The target is holo-[acyl-carrier-protein] synthase from the Bacteroidota/Chlorobiota group.

Target sequence: MSSVYGIGVDIEEVQRFEELTGKWGTRFEERMYTKMEIEYCRGKTSPAQHFAARFAAKEAFAKAIGTGWTGAFRWRDVEVRNDDAGKPHFILHNSLEEQFGQLNVHLSLSHTRAYVTAMVVIQNSGE

Starting minibinder sequence: GKVVENADEVLNEAFKLAGSDDPIEFAVALAEAIEEIAGLDVGDVEILSYDEEKEIVYIEATKGSYELKVSDKVDEEVREFLRKHLSEQ

Here is the predicted structure of the unmutated complex.
Amino acid sequence: MSSVYGIGVDIEEVQRFEELTGKWGTRFEERMYTKMEIEYCRGKTSPAQHFAARFAAKEAFAKAIGTGWTGAFRWRDVEVRNDDAGKPHFILHNSLEEQFGQLNVHLSLSHTRAYVTAMVVIQNSGE
Amino acid sequence: GKVVENADEVLNEAFKLAGSDDPIEFAVALAEAIEEIAGLDVGDVEILSYDEEKEIVYIEATKGSYELKVSDKVDEEVREFLRKHLSEQ
Repeated sequence: MSSVYGIGVDIEEVQRFEELTGKWGTRFEERMYTKMEIEYCRGKTSPAQHFAARFAAKEAFAKAIGTGWTGAFRWRDVEVRNDDAGKPHFILHNSLEEQFGQLNVHLSLSHTRAYVTAMVVIQNSGE
Repeated sequence: GKVVENADEVLNEAFKLAGSDDPIEFAVALAEAIEEIAGLDVGDVEILSYDEEKEIVYIEATKGSYELKVSDKVDEEVREFLRKHLSEQ
């Protein structure tokens, strides 16, 4: 029997991330993203779209665990990676890995030119 | 957390540097203002909160935890920003 630990959804404007990266550059990027995430996003045609997607994923994760922005974790501790097929998934670091690493965490991303949305579903173990 | 000296000047400058009401921009600007005015390298500001009752901004940053006391010298528009964007989880 499947049970849900939590769910979260977030939507973000791509233009916000164009403005953040344009104004702050690496100071913004290094605050929010791992080195691998930055390399991935900067290698894309529209880096801001991919930065927005990862931010939305991290926000959706924070909502799914119930803490929100001011929880006891760093944004870089929730890393988004893509597998060889391009499917996004999370890698959790430090205390988040200890607390949630045994749960099944699912991530889905969708976007338009102007917006990105992320959905996170966390299942209890044994699913 | 470590008390940041000249917190009122730091908060006012950070708001000016951010140039918007976006909390992400304020967090980046705050790290710059703390370094420029208080001489502290906090690294990157990761979590901000404002305790309106105590009038303290709490910072979790990569190099530690810090506090900025909000004095009567902090501009009213900055106080409103803190209440609107940082005083709730």

All structures and binding outcomes here are computational predictions, and none has been measured.

## Design 1: I47L/L48F

The predicted effect of I47L/L48F is a drop in binding. Both positions lie on the binder's first strand, where I47 grazes target G71 and F73, and L48 grazes target T70. The variant cannot be placed reliably on the target, and such faint original contacts do not tell us which change is responsible.

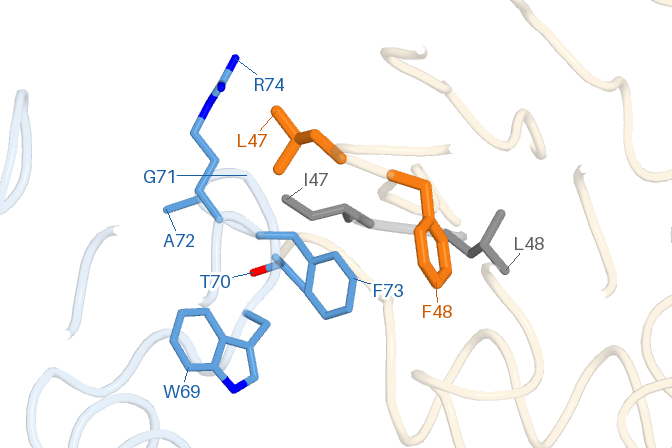
I47L/L48F near target T70, G71 and F73, with old side chains gray, new ones orange and target residues blue. Only one of the repeated predictions is pictured each time, with dashes for its possible hydrogen bonds; a bond that most other predictions lack is treated as absent in the text.

## Design 2: E25K

The E25K variant is predicted to bind worse than the baseline. From the binder's second helix, E25 lies against target L20 and W24, hydrogen-bonds to W24 and forms a salt bridge with K23. Lysine would put like charges together, which may be why no dependable complex emerges.

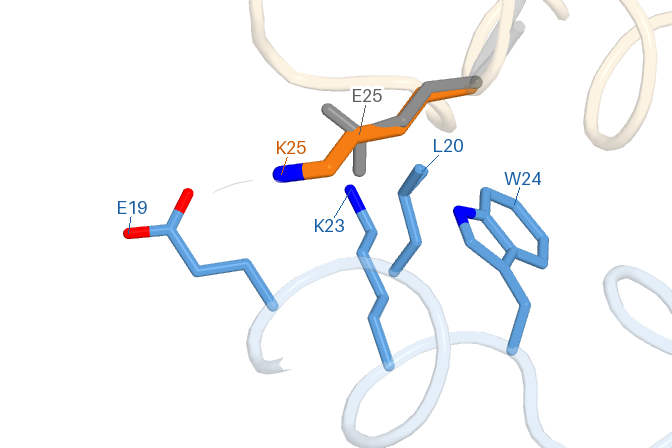
E25K laid onto the earlier pose, beside target L20, K23 and W24.

## Design 3: V28I

By prediction, V28I should bind about as well as the baseline. Binder V28, also on the second helix, rests on target W24, and isoleucine's extra methyl group extends the contact to target F28. The larger side chain fits without an evident benefit, so the starting design remains the baseline.

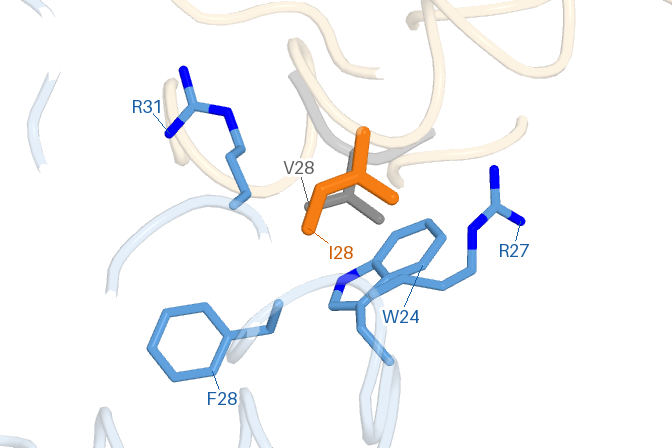
V28I with target W24, R27, F28 and R31.

## Design 4: E32M

In the model, E32M engages the target less strongly than the baseline does. One helical turn beyond position 28, binder E32 leans on target R27 and pairs with its charge. Methionine offers a long, flexible, uncharged chain instead, and the binding mode becomes uncertain. Either the lost salt bridge or a poor fit could be at fault.

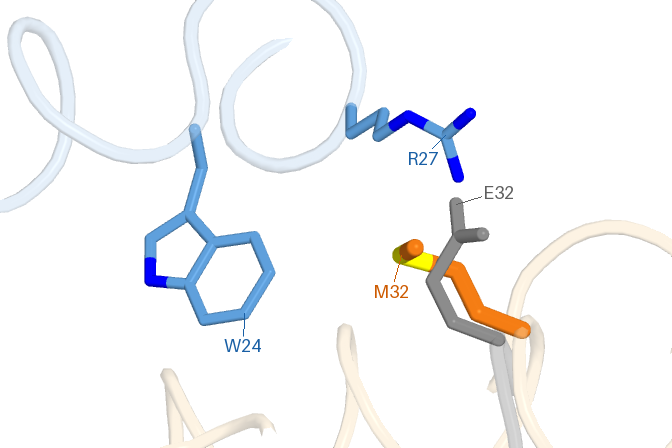
E32M beside target W24 and R27.

## Design 5: D44V

With D44V, the binder is predicted to bind more tightly. In the loop before the first strand, D44 forms a salt bridge with target R76. Valine gives that up and settles against target E30 and R31, while binder E35 gains a salt bridge with target R27. Packing on the carbon stems of these charged residues seems to be worth more than the original ion pair. This becomes the baseline.

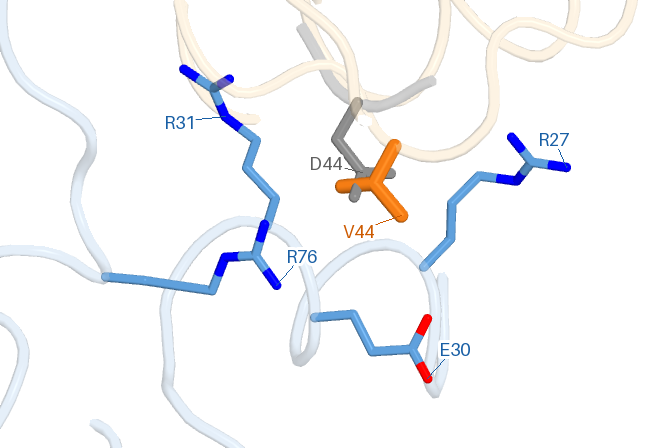
D44V among target R27, E30, R31 and R76.

## Design 6: I24L/A29L

If you make I24L/A29L, predicted binding falls sharply. Both sit on the second helix: in the baseline, I24 nestles among target F28, M32, F55 and W75, and A29 touches target W24. The variant has no trustworthy docked position. Leucine's different branching may misfit the hydrophobic pocket, or its bulk at 29 may crowd the tryptophan.

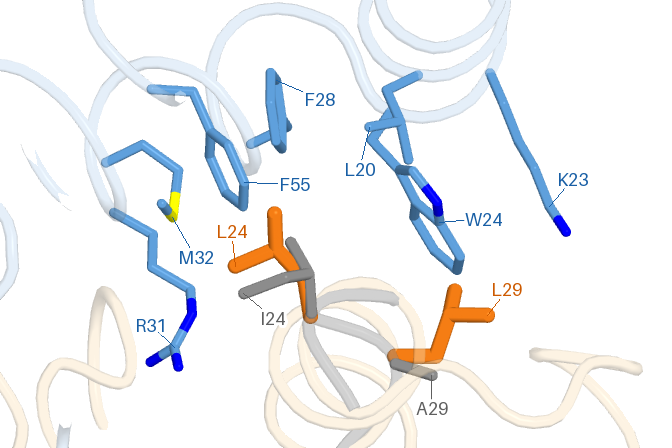
I24L/A29L laid onto the earlier pose, with target W24, F28, M32 and F55.

## Design 7: V28F/V74E

For V28F/V74E, the computed change in binding is a large decrease. Binder V28 now lies against target W24, R27 and F28, whereas binder V74 is in a loop with no lasting target contact. The complex is no longer well defined. A phenyl ring may be too big for the space at 28, though the new charge at 74 could also disturb the binder's fold.

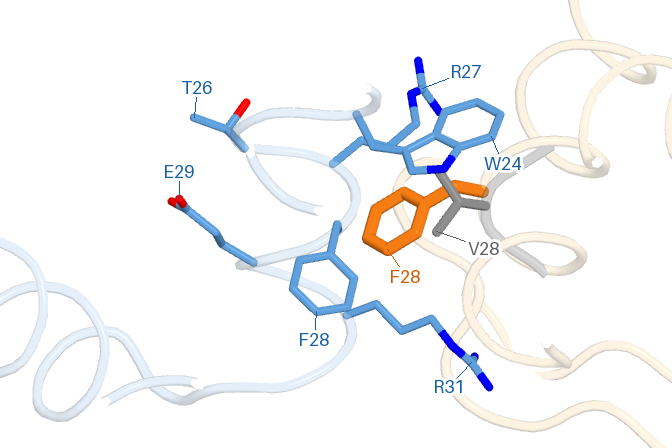
V28F laid onto the earlier pose, near target W24, R27, F28 and R31.

## Design 8: E46W

The E46W variant is expected to bind far worse. On the first strand, E46 makes a backbone hydrogen bond to target R31, and its side chain lies against R74 and R76, forming salt bridges with both. Tryptophan removes the charge and adds a bulky ring, and no convincing complex results. These arginines appear to favor an acid.

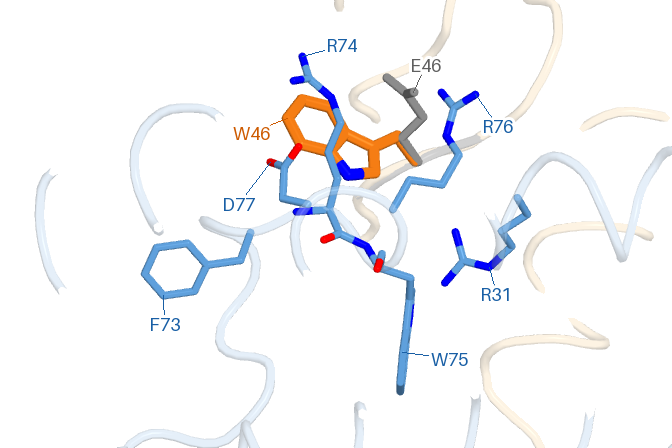
E46W laid onto the earlier pose, with target R31, R74 and R76.

## Design 9: V28F/I47E

As computed, V28F/I47E should bind much less tightly than the baseline. It again puts a ring where valine meets target W24, R27 and F28, and adds a charge where the strand's I47 rests on target A72 and R74. The model finds no reliable placement. A second large loss involving V28F strengthens the suspicion of crowding, though neither design isolates it.

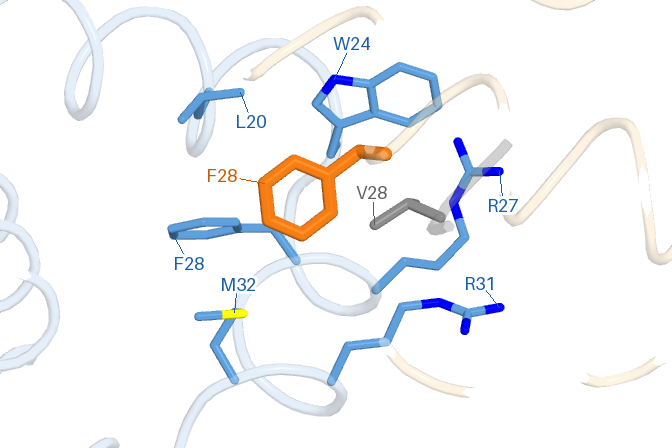
V28F with target W24, R27, F28 and R31.

## Design 10: A18G

As modelled, A18G engages the target about as strongly as the baseline does. A18, on the binder's first helix, makes a backbone hydrogen bond to target K23, while glycine keeps no persistent contact. That bond seems to contribute little, and the baseline keeps alanine.

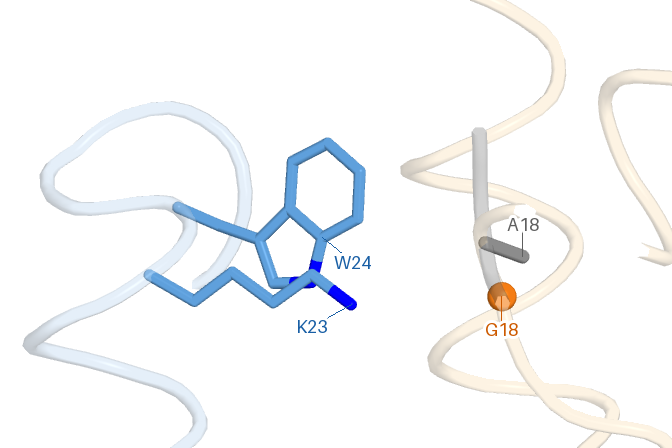
A18G near target K23 and W24.

## Design 11: V28I/E32V

With V28I/E32V, the modelled binder appears to hold the target more tightly. Binder I28 covers target W24, R27 and F28, as valine did. V32 stays against target R27 but gives up glutamate's salt bridge and its contact with W24.

V28I was neutral in an earlier background, which points toward E32V or the combination without settling it. The earlier loss with methionine may reflect shape more than charge, or binder E35 may now satisfy the arginine. Both changes enter the baseline.

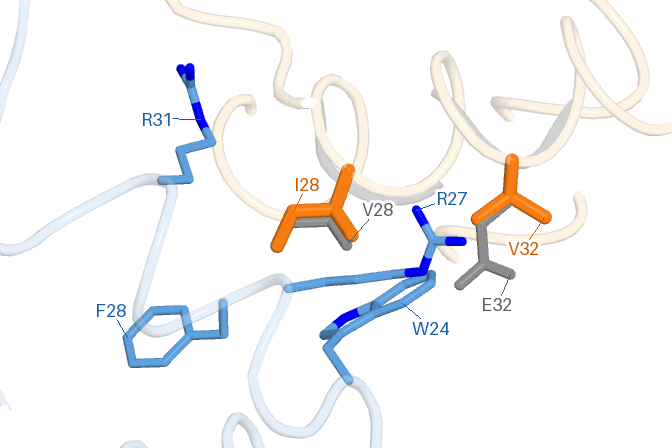
V28I/E32V against target W24, R27, F28 and R31.

## Design 12: K69P

Make K69P, and predicted binding stays about where it is. Position 69 is on the binder's third strand, and neither lysine nor proline holds a contact with the target. Binder I47 slips off target A72 at no evident cost. The change is not kept.

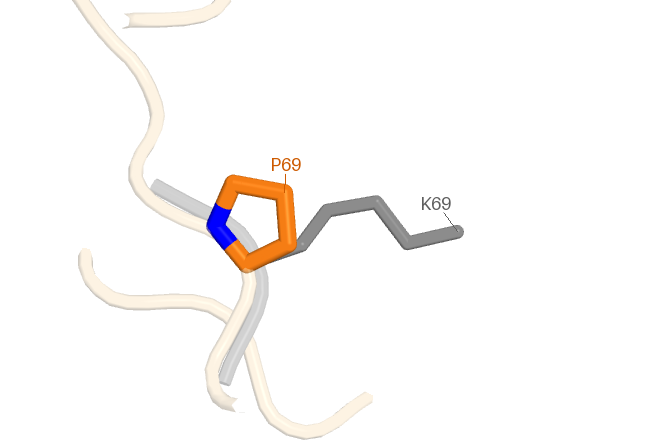
K69P, with no target residue close enough to be drawn.

## Design 13: E25M/E46D

The calculated effect of E25M/E46D is a steep loss of binding. Binder M25 touches target L20 and F28, but loses the salt bridge to K23 and all contact with W24. Binder D46 keeps its backbone bond to target R31, its packing on R74 and its salt bridge to R76, but no longer pairs with R74's charge.

Elsewhere, binder I28 gains target R31, while binder A18, I24 and I47 lose target K23, F28 and A72, respectively. The interface seems to shift, and either change could contribute.

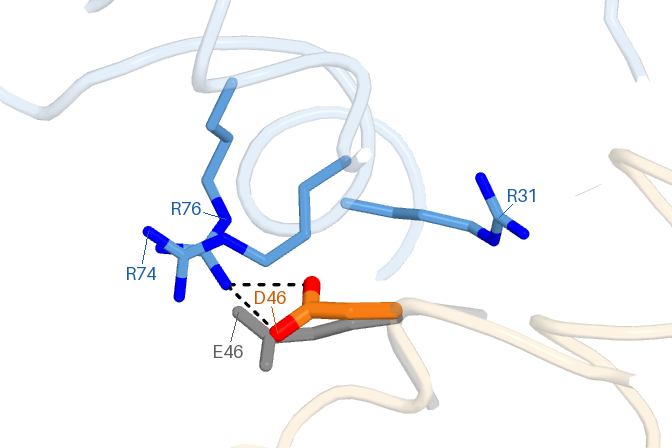
E46D with target R31, R74 and R76.

## Design 14: L17K/E25D

The L17K/E25D variant is predicted to bind worse. On the first helix, position 17 hydrogen-bonds to target K23 through its backbone with either side chain. Binder D25 retains the hydrogen bond to target W24, but loses the K23 salt bridge and the packing on L20 and W24. Aspartate may simply be too short, although the new lysine could also repel K23.

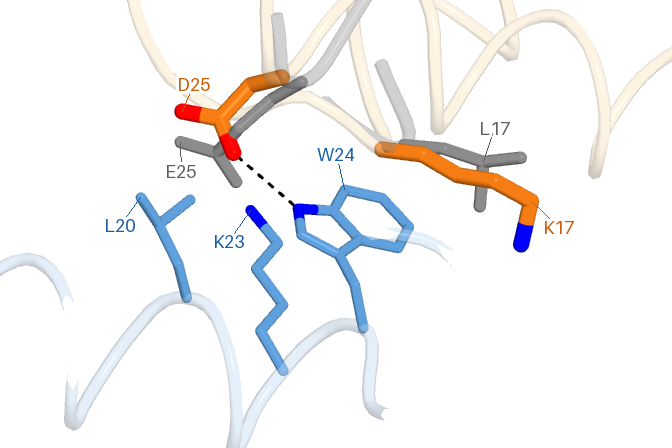
L17K/E25D beside target L20, K23 and W24.

## Design 15: V44R/I47D

V44R/I47D is expected to bind far less tightly than the baseline. Binder V44 sits against target E30 and R31, and binder I47 against target G71, A72 and R74. With both charged, the binder has no well-determined position on the target. Lost nonpolar packing is a plausible cause, as is repulsion between the new arginine and target R31 or R76.

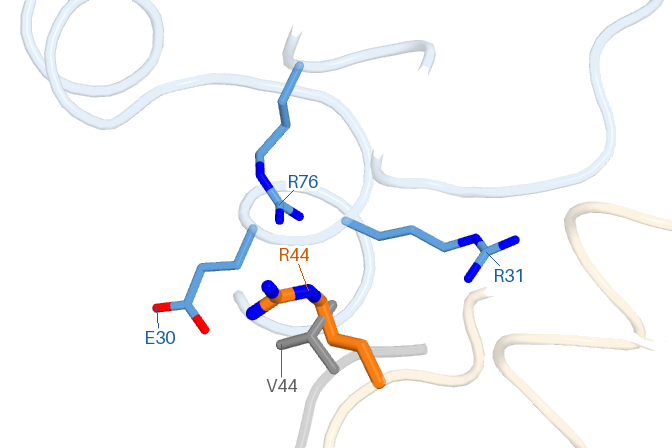
V44R near target E30, R31 and R76.

## Design 16: E46D/D51N

In the prediction, E46D/D51N engages the target more strongly than the baseline does. Binder D46 preserves the backbone bond to target R31, the packing on R74 and the salt bridges to R74 and R76. Position 51, on the same strand, has no stable target contact before or after, and binder I47 loses target A72.

These contacts do not explain the gain, and neither change can be credited alone. They do suggest that E25M was the main problem in design 13. Both changes are carried forward.

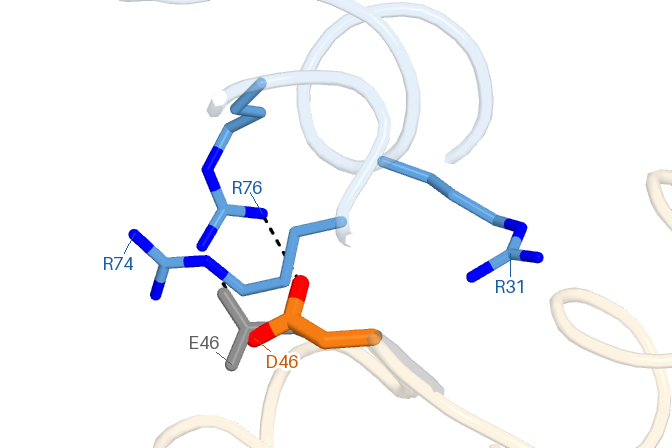
E46D alongside target R31, R74 and R76.

## Design 17: V44A

With V44A, the binder appears to bind less tightly in the model. Valine fits against target E30 and R31, whereas alanine only brushes them and R76. Merely removing the original aspartate therefore seems insufficient, and this loop position likely needs enough nonpolar bulk to reach the surface. Valine stays.

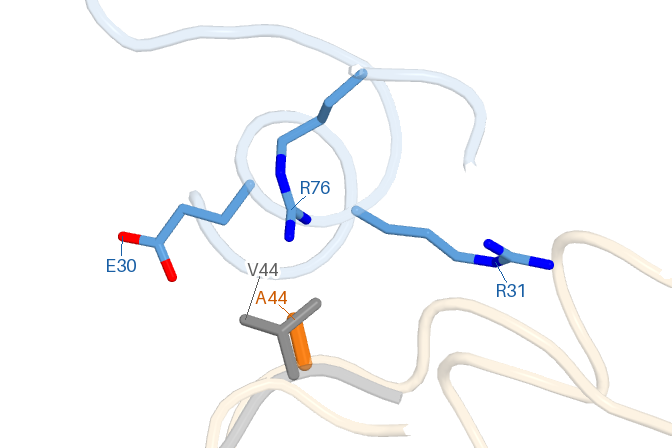
V44A facing target E30, R31 and R76.

## Design 18: I28G

If you make I28G, computed binding goes down steeply. Glycine removes the side chain that meets target W24, R27 and F28, and no credible complex remains. It probably leaves a hole in the interface and may also destabilize the binder's second helix.

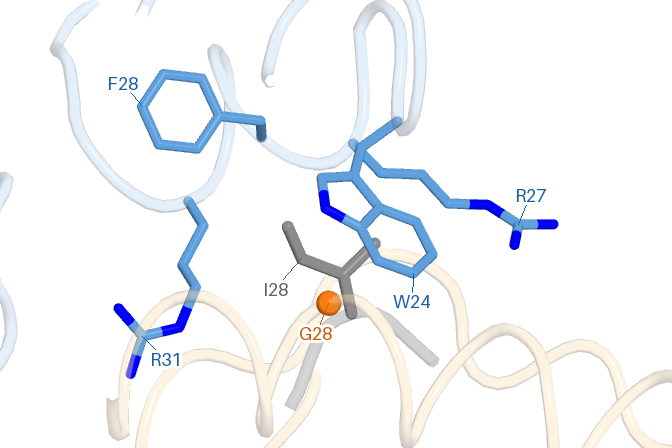
I28G with target W24, R27, F28 and R31.

## What the target wants

The best binder is design 16, which carries V28I/E32V/D44V/E46D/D51N. Its modelled interface is confident, and it is predicted to bind far better than the starting design.

Final sequence: GKVVENADEVLNEAFKLAGSDDPIEFAIALAVAIEEIAGLDVGVVDILSYNEEKEIVYIEATKGSYELKVSDKVDEEVREFLRKHLSEQ

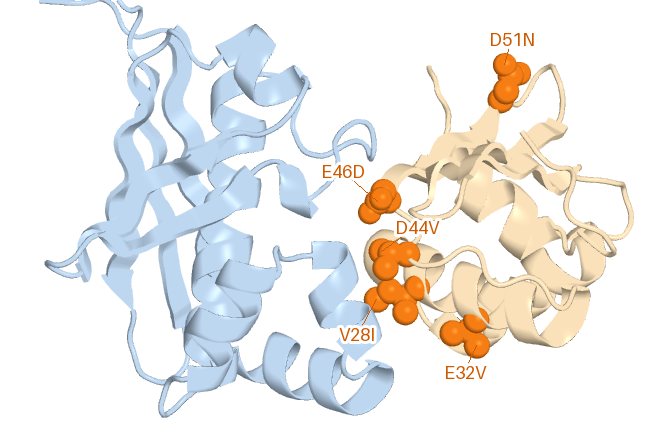
The whole final complex, with the target pale blue, the binder pale orange and side chains that differ from the start as orange spheres.

The predictions favor a closely fitted hydrophobic face on the binder's second helix. Binder I24 occupies the pocket of target F28, M32, F55 and W75, and binder A29 lies against target W24. Position 28 takes valine or isoleucine, while glycine and both designs containing phenylalanine fare very badly. Compact valine also suits position 32, alongside I28, and position 44, where it outperforms aspartate and alanine.

Around this face, the predictions favor acids that meet the target's basic residues. Position 25 does best as glutamate, long enough to pair with target K23 while packing on L20 and W24. Position 46 accepts glutamate or aspartate next to target R74 and R76. Binder D22 and E35 pair with target R16 and R27, though neither was varied. Backbone bonds from binder 45 and 46 to target R31 hold the start of the strand, and I47 rests on the target's G71–R74 loop.

The models argue against large rings at 28 or 46, replacing E25, the paired leucines at 24 and 29, and charges at 44 or 47, although several of these warnings rest on paired changes. Not every salt bridge needs keeping: those at 32 and 44 give way to valine in designs predicted to bind more tightly.